How does a protein grip a surface made largely of small side chains, with a few greasy and positively charged ones among them? Covering nonpolar atoms takes a close fit, while burying a charge is costly unless a partner replaces the lost water. That is the problem at this site on the UPF0235 protein EXQ93_01820, from an Alphaproteobacteria bacterium. Our binder is a 123-residue nanobody.

Target sequence: MPSGPCTATKDGVLIGFHLQPRASKPGPGPIATDSSGHGVLKARVPAPPTDGRANAALCEMIAKQLGVPKTQVRIERGETSRHKTVLVEGDLLGRCEAWLRDLAG

Starting nanobody: QVQLQESGGGLVQAGGSLRLSCTASGRTSSIVIMGWFRQAPGKEREFVATVVWIIDFTDYADSVKGRFTISRDNAKNTVYLQMNSLKPEDTAVYYCAADTEVDSPRRTDYKYWGQGTQVTVSS

In silico complex, binder last:
């Protein structure tokens, strides 16, 4: 059974992403799976993939969507890959899952 | 390639119940959403119900809320549509649909479609 994009941990919520840099229509969505069948959220950012700009744009988008300071959002895995895991610090699994439901609707 | 197979259609009297099944086979690991649509003679295909495979989300057309229930059996790659309190206006060919992305659950352009199963509700 595939799992959803969000996983609770002691440090916060891990969210799986597939990043599309240089996007003309930025935004989150849709929800899909990676090659292993694990849930990911696709994310389009306008920034180029170089110099960490796409990563910064992704973290800023997540912070804005979840209503948390950007300092609570960081890349946990996949710093140089389109397939990323992002940590959002805090007890936010419910908020993250609500966000996913809103994107599905 | 994903194949969808519906079953459970038939003739039923108004007020009765039917349960439809749809089983996915083939390369199913990427399927994240499945749902039901229906098409009555002379009408456009319309959304009935959907369930997302990897998050807790279901959606129903207003005309079936409270009467129909979509559910899934992940071990069998199967979704069900329990149809209660059936009315003559529920008469249609019912189609199972599936997709690899969760985008607008009510859209009619899902990637994979079944052949359809006839449901006829007599008065």
């Amino acid at each position: 059974m595939p799992s959803g994009p969000c996983t609770a941990t002691k440090d916060g919520v891990l969210i799986g992403f597939h990043l599309q840099p240089r996007a003309s229509k930025p935004g989150p969505g849709p929800i899909a799976t990676d090659s292993s069948g694990h849930g990911v959220l696709k994310a389009r950012v306008p920034a180029p993939p170089t110099d960490g700009r796409a990563n910064a744009a992704l973290c800023e988008m997540i912070a804005k969507q979840l209503g948390v300071p950007k300092t609570q959002v960081r890349i946990e895995r996949g710093e140089t890959s389109r397939h990323k895991t992002v940590l959002v610090e805090g007890d936010l699994l419910g908020r993250c899952e609500a966000w996913l439901r809103d994107l599905a609707g | 390639q994903v194949q969808l197979q519906e079953s459970g259609g038939g003739l039923v009297q108004a007020g009765g119940s039917l349960r439809l099944s749809c089983t996915a086979s083939g390369r199913t690991s990427s399927i994240v959403i499945m749902g039901w649509f229906r098409q009555a003679p002379g009408k456009e295909r319309e959304f009935v119900a959907t369930v997302v495979w990897i998050i807790d989300f279901t959606d129903y057309a207003d005309s079936v809320k409270g009467r129909f229930t979509i559910s899934r059996d992940n071990a069998k790659n199967t979704v069900y549509l329990q149809m209660n309190s059936l009315k003559p206006e529920d008469t249609a060919v019912y189609y199972c649909a599936a997709d690899t992305e969760v985008d607008s659950p009510r859209r009619t352009d899902y990637k994979y479609w079944g052949q359809g199963t006839q449901v006829t509700v007599s008065s």

All structures and binding outcomes here are computer predictions, not measurements. Numbering is sequential along each chain, not by an antibody scheme.

The site spans the target's N-terminal loop, strand residues including Pro30, Ile31 and Lys42, and a C-terminal helix bearing Leu100, Arg101 and Ala104. Each mutant is built on the reference, the best design so far, and replaces it only by ranking higher. Swaps are always in the binder.

## Mutant 1: S104N

Which binds more strongly, S104N or the reference?

Result: The reference, by prediction. Binder Ser104, in CDR3, has no lasting contact with the target, yet with the larger asparagine the model cannot place the binder reliably. The contacts do not explain this.

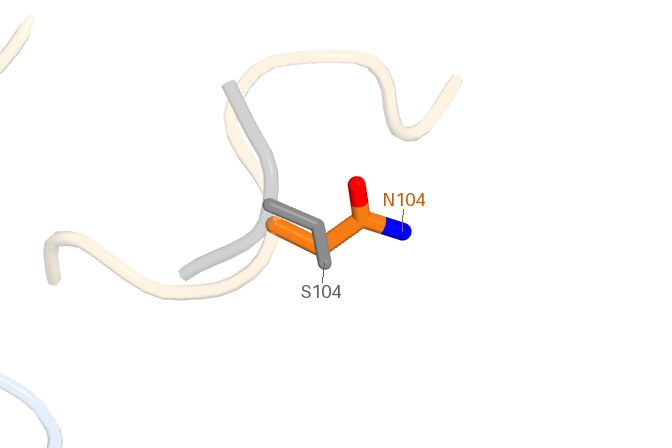
S104N, with no target residue near enough to draw; close-ups show old side chains in gray, new ones in orange and target residues in blue. In every panel, a dashed line is a polar contact in that particular model; the description keeps to bonds found in a majority of the models.

## Mutant 2: F57L/V102L

Is F57L/V102L beneficial for engaging the target?

Result: No, it is predicted to be detrimental. In CDR2, Phe57 lies against target Arg101, Ala104 and Gly105. In CDR3, Val102 touches target Ile31 and Ala104 and forms a backbone-to-backbone hydrogen bond with Ile31. Two leucines reshape both spots and leave the binding position uncertain; neither can be blamed individually.

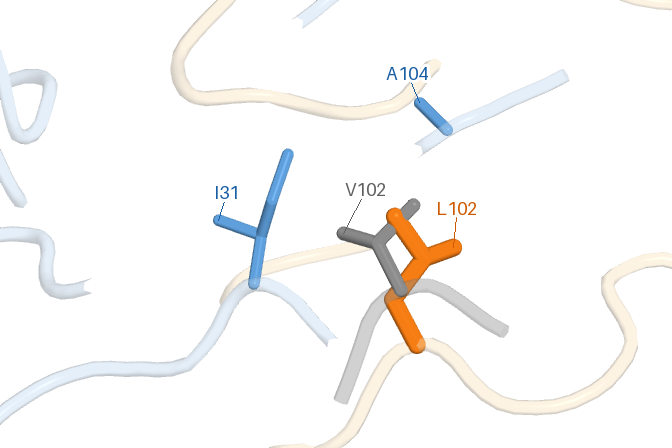
V102L with target Ile31 and Ala104.

## Mutant 3: F57Y

Would F57Y make the binder hold the target any differently?

Result: Yes, more weakly in the model. Tyrosine keeps the ring that meets target Arg101, Ala104 and Gly105, adding only a hydroxyl. Even so, no dependable complex emerges in this background, and the contacts offer no reason.

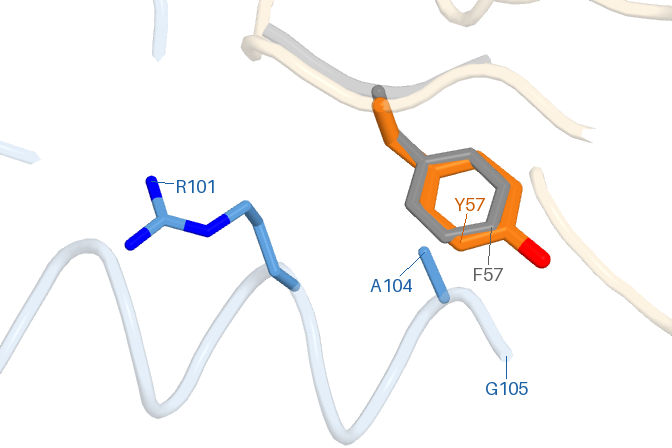
F57Y with target Arg101, Ala104 and Gly105.

## Mutant 4: I55D

Claim: I55D makes a better binder. Agree or disagree?

Result: Disagree; it is predicted to bind worse. Ile55, in CDR2, rests on target Leu100, whereas the aspartate mutant finds no clear placement. A carboxylate is probably a poor replacement for hydrocarbon beside leucine, even with target Arg101 nearby.

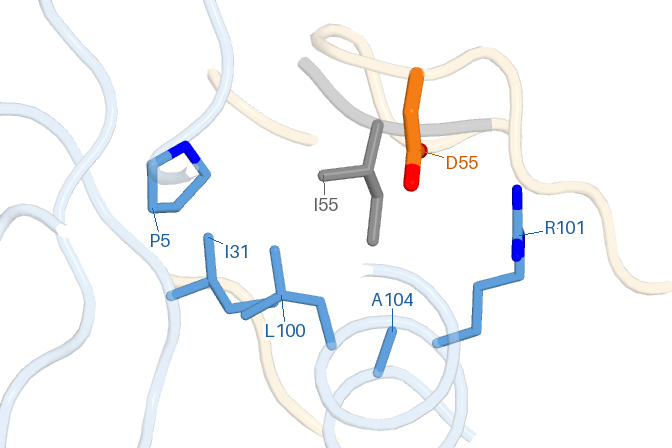
I55D laid onto the earlier design's pose, with target Pro5, Ile31, Leu100, Arg101 and Ala104.

## Mutant 5: V102I

Is V102I tolerated without loss of affinity?

Result: No, predicted affinity falls. Isoleucine adds just one carbon to the valine that touches target Ile31 and Ala104, but the docking becomes unreliable. Space may be tight where the two backbones hydrogen-bond.

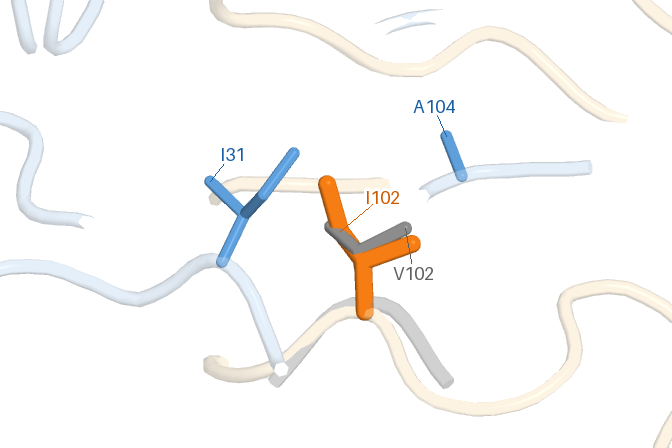
V102I with target Ile31 and Ala104.

## Mutant 6: F57K

Should we worry that F57K might wreck binding?

Result: Yes, binding is predicted to worsen. No convincing arrangement remains once a flexible, positive chain replaces the flat ring. Lost ring contact and repulsion from target Arg101 are both plausible causes.

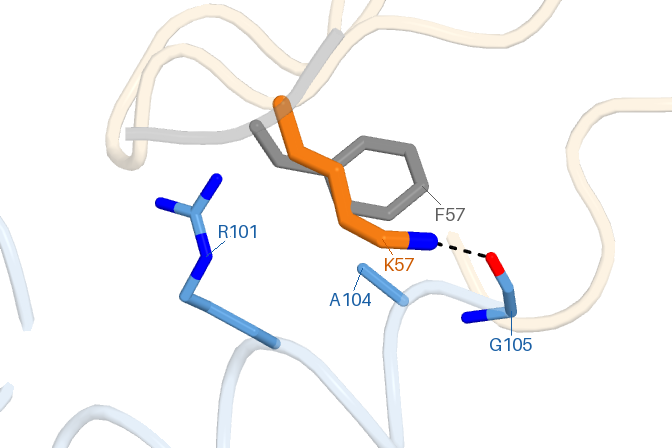
F57K with target Arg101, Ala104 and Gly105.

## Mutant 7: E101D

Rank E101D against the reference: which binds more strongly?

Result: The reference appears stronger in the model. Binder Glu101, in CDR3, leans on target Pro30 and forms a salt bridge with Lys42. With aspartate the complex is poorly defined. The charge is the same, so shorter reach is the likely problem.

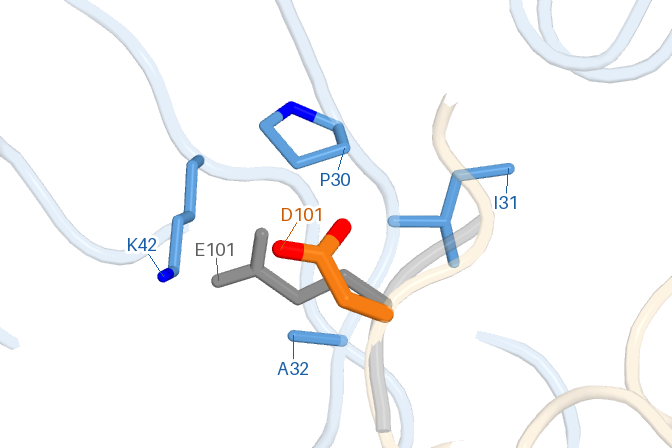
E101D with target Pro30, Ile31, Ala32 and Lys42.

## Mutant 8: T100S

Can T100S be regarded as beneficial?

Result: No, the prediction is unfavorable. Thr100, in CDR3, only grazes target Ile31 and Ala32, yet removing its methyl group leaves the binder without a reliable position. Such faint contacts do not account for the loss.

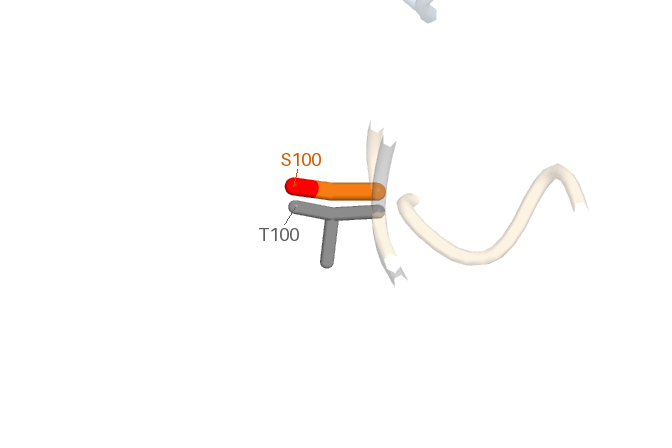
T100S, with no target residue near enough to draw.

## Mutant 9: F57D/V102P

Would F57D/V102P change how the binder holds the target?

Result: Yes, the predicted hold is weaker. The binding position becomes doubtful. Aspartate removes the ring beside target Arg101, while proline restricts the backbone next to target Ile31 and has no amide hydrogen to donate. Either could be responsible.

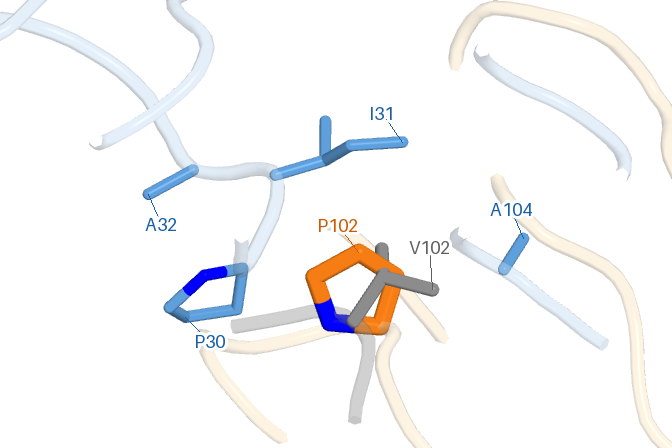
V102P laid onto the earlier design's pose, with target Pro30, Ile31, Ala32 and Ala104.

## Mutant 10: W53L

Claim: W53L improves on the reference. Agree or disagree?

Result: Agree, it is predicted to bind better and becomes the reference. Trp53, in CDR2, touches target Pro2, while leucine makes no persistent contact. Since no new contact at this position explains the gain, shedding bulk may let the loop settle more comfortably.

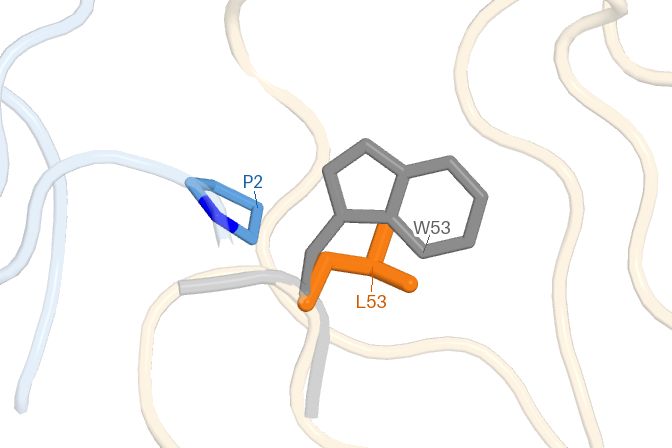
W53L with target Pro2.

## Mutant 11: I54V

Can the binder take I54V without losing affinity?

Result: Yes, and predicted affinity even improves, so Val54 joins Leu53 in the reference. Ile54, in CDR2, touches target Pro2 and Ile31 and makes a backbone hydrogen bond with Gly4. Valine keeps only the Pro2 contact and adds Gly39. The smaller side chain may fit better, despite the lost hydrogen bond.

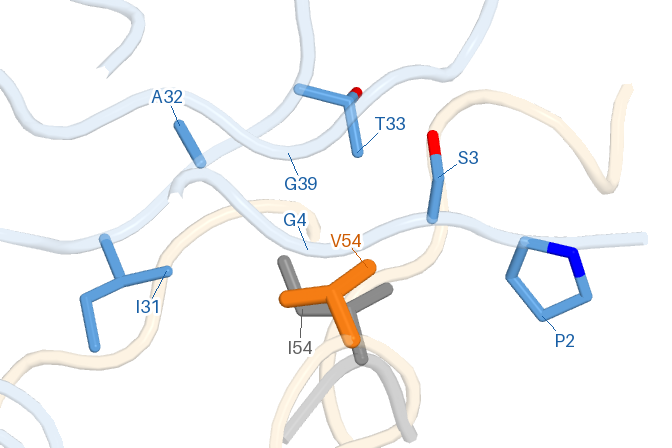
I54V with target residues including Pro2, Gly4, Ile31 and Gly39.

## Mutant 12: V54I/T100I

Is there reason to fear that V54I/T100I harms binding?

Result: Yes, computed binding worsens. Restored Ile54 gives up target Gly39, touches Pro2, Ser3 and Ile31, and regains the backbone bond to Gly4. Binder Ile100, like threonine, only skims target Ile31, Ala32 and Thr33. The loss fits the earlier preference for Val54, though T100I may contribute.

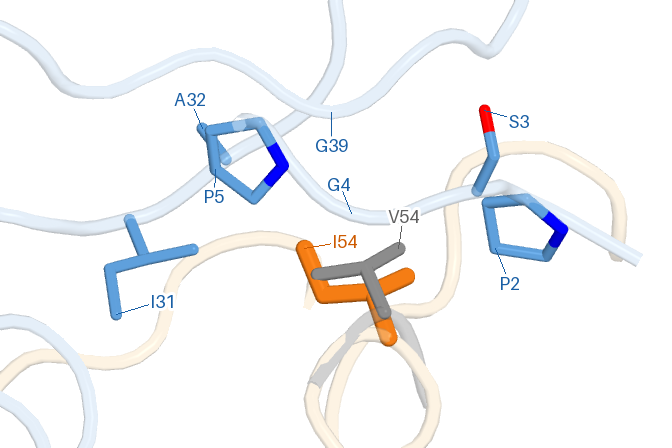
V54I with target residues including Pro2, Ser3, Gly4, Ile31 and Gly39.

## Mutant 13: F57H

Which is the stronger binder, F57H or the reference?

Result: The reference, by a wide predicted margin. Histidine keeps the contact with target Ala104 and hydrogen-bonds to the backbone of Gly105, but loses Arg101. The new bond apparently cannot make up for a smaller, more polar ring.

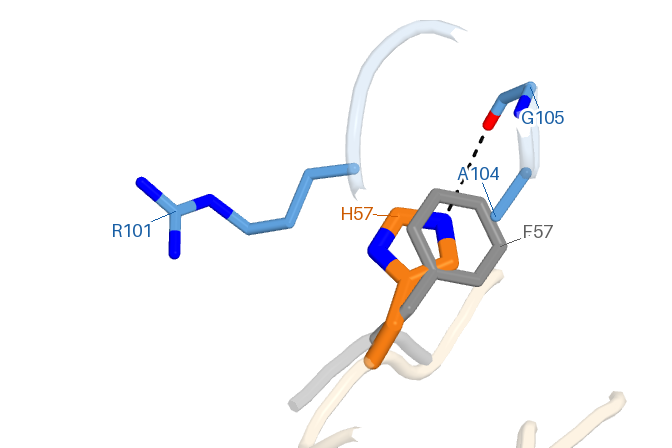
F57H with target Arg101, Ala104 and Gly105.

## Mutant 14: S29Q/V32L

Does S29Q/V32L benefit engagement of the target?

Result: No, it is predicted to be very detrimental. In CDR1, Ser29 brushes target Thr33 and Gly37, while Val32 sits against Ala32 and Thr33. With both enlarged, the binder has no trustworthy placement. Crowding is plausible, but the two effects cannot be separated.

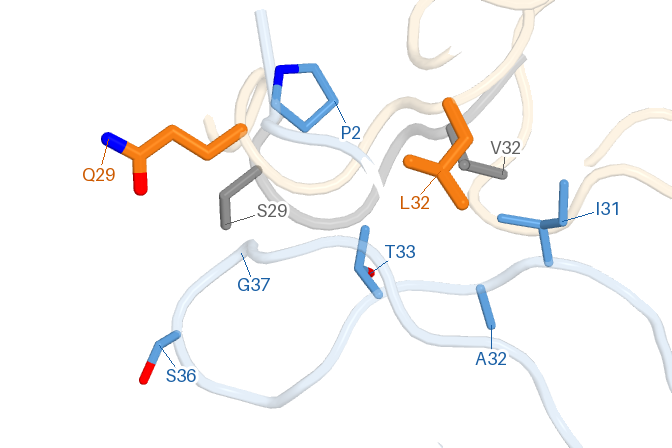
V32L and S29Q with target residues including Ala32, Thr33 and Gly37.

## Mutant 15: V54H/D56Y

Would V54H/D56Y leave binding any different?

Result: Yes, far weaker by prediction. Val54 fits against target Pro2 and Gly39. Its CDR2 neighbor Asp56, which initially formed a salt bridge and a backbone hydrogen bond with target Arg101, now hardly reaches it. Two rings may overfill this stretch, and the model settles on no clear complex.

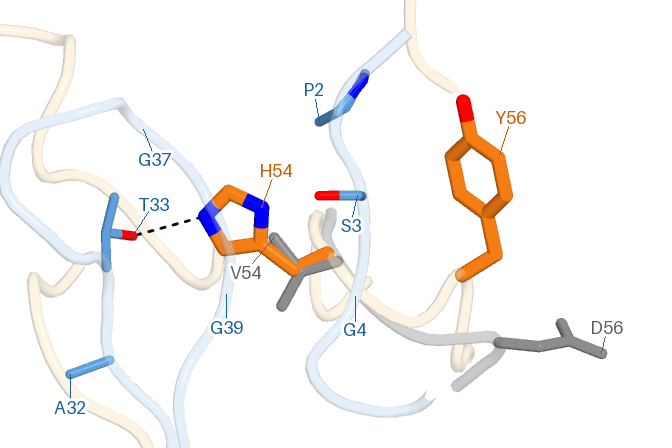
V54H and D56Y with target residues including Pro2, Ser3, Gly4 and Gly39.

## Mutant 16: I55V

Claim: I55V binds better than the reference. Agree or disagree?

Result: Disagree; it is predicted to bind much worse. Ile55 now spans target Leu100 and Arg101, whereas valine reaches only Leu100. Binder Phe57 also loses Arg101, and Val54 loses Gly39, while Leu53 and Val54 pick up target Met1 and Ser3, respectively. One missing carbon seems to shift the loop toward the target's N-terminus.

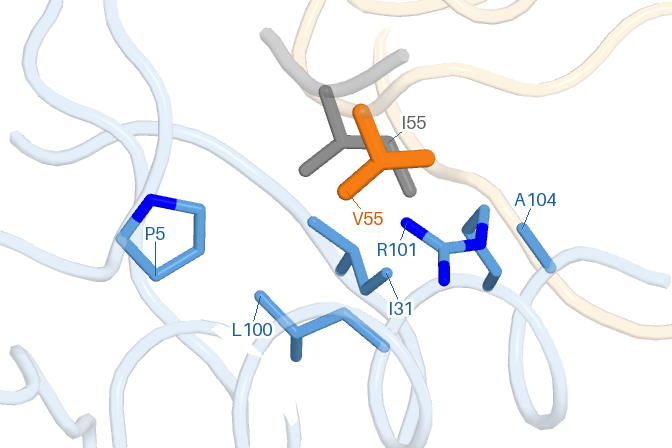
I55V with target Pro5, Ile31, Leu100, Arg101 and Ala104.

## Mutant 17: V102R/D103T

Is V102R/D103T tolerated with affinity intact?

Result: No, predicted affinity drops sharply. The mutant cannot be docked with confidence. Arginine puts a long, charged chain where valine meets target Ile31 and Ala104, and threonine replaces a CDR3 aspartate that lightly touches target Pro30 and Leu103. Crowding at binder position 102 would fit earlier results, but is not isolated here.

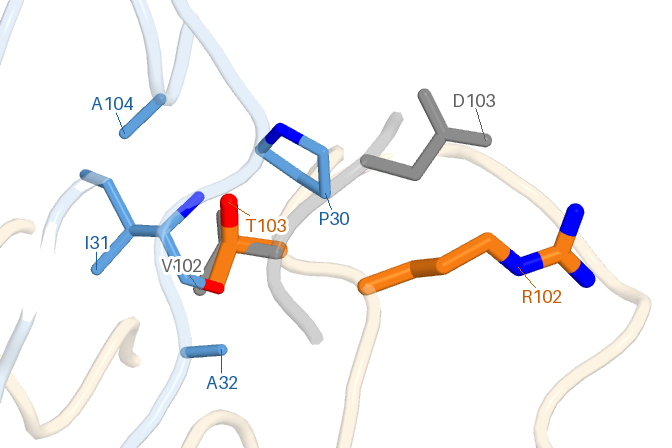
V102R and D103T laid onto the earlier design's pose, with target Pro30, Ile31, Ala32 and Ala104.

## Mutant 18: D56Y

Should we worry about D56Y wrecking binding?

Result: Yes, binding is predicted to worsen greatly. Tyrosine, like aspartate, has only marginal contact with target Arg101, but over in CDR3, binder Pro105 loses its contact with target Ala104. Removing negative charge near the arginine may matter, though the contacts explain little.

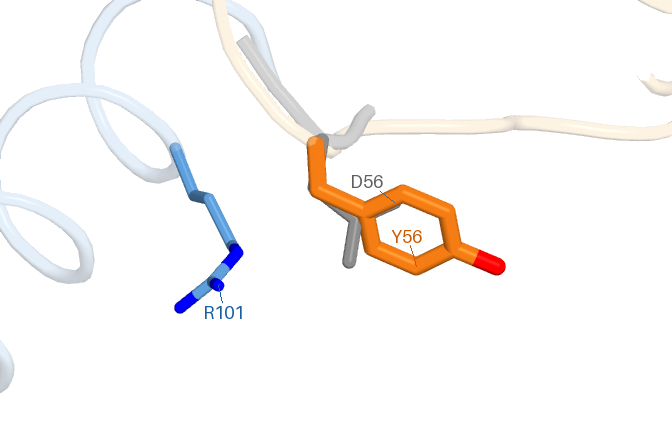
D56Y with target Arg101.

## Mutant 19: F57Y/D103N

Rank F57Y/D103N against the reference: which binds more strongly?

Result: The mutant is predicted to be stronger, and both swaps are kept. Tyr57 retains phenylalanine's contacts with target Arg101, Ala104 and Gly105. Neutral Asn103 settles against target Pro30, which aspartate only brushed. F57Y alone hurt the starting design, so the gain may reflect D103N, the remodelled CDR2 or their combination.

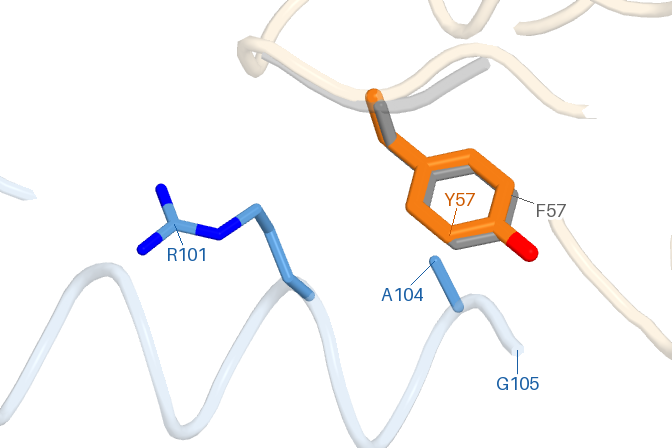
F57Y with target Arg101, Ala104 and Gly105.

## What this target wants

The best design carries W53L/I54V/F57Y/D103N. Its predicted binding is far better than the starting nanobody's, with moderate confidence in the modelled interface.

Final nanobody: QVQLQESGGGLVQAGGSLRLSCTASGRTSSIVIMGWFRQAPGKEREFVATVVLVIDYTDYADSVKGRFTISRDNAKNTVYLQMNSLKPEDTAVYYCAADTEVNSPRRTDYKYWGQGTQVTVSS

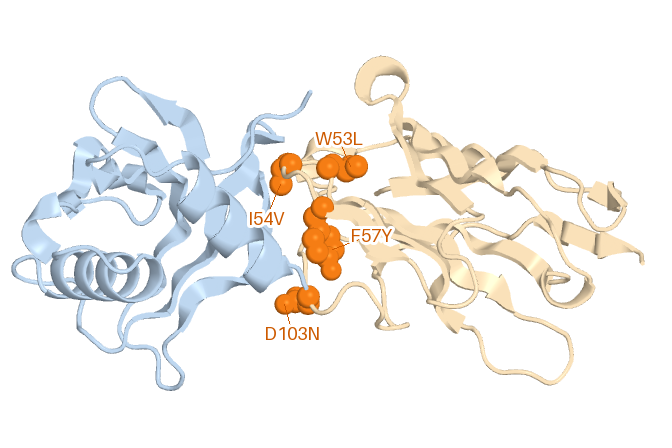
The final complex, with the target pale blue, the binder pale orange and side chains that differ from the start as orange spheres.

Along the target's helix, the predictions favor binder Ile55 against Leu100 and Arg101, and a six-membered aromatic ring at position 57 across Arg101, Ala104 and Gly105. Tyrosine there comes out ahead only alongside the other retained swaps. Aspartate is preferred to tyrosine at binder position 56, and binder Pro105 adds contact with target Ala104.

Along the strands, they favor compact Val102 with its backbone bond to target Ile31, and Glu101, long enough to reach target Lys42. Binder Asn103 rests on target Pro30, and Val32 on target Ala32 and Thr33, though neither position is tested alone. Near the target's N-terminus, the smaller Leu53 and Val54 are preferred.

The predictions discourage shortening binder Ile55 or Glu101, enlarging Val102, and putting charge at position 55 or 57. Even the peripheral swaps T100S and S104N are costly in the model. Close fit appears to matter more here than an extra hydrogen bond.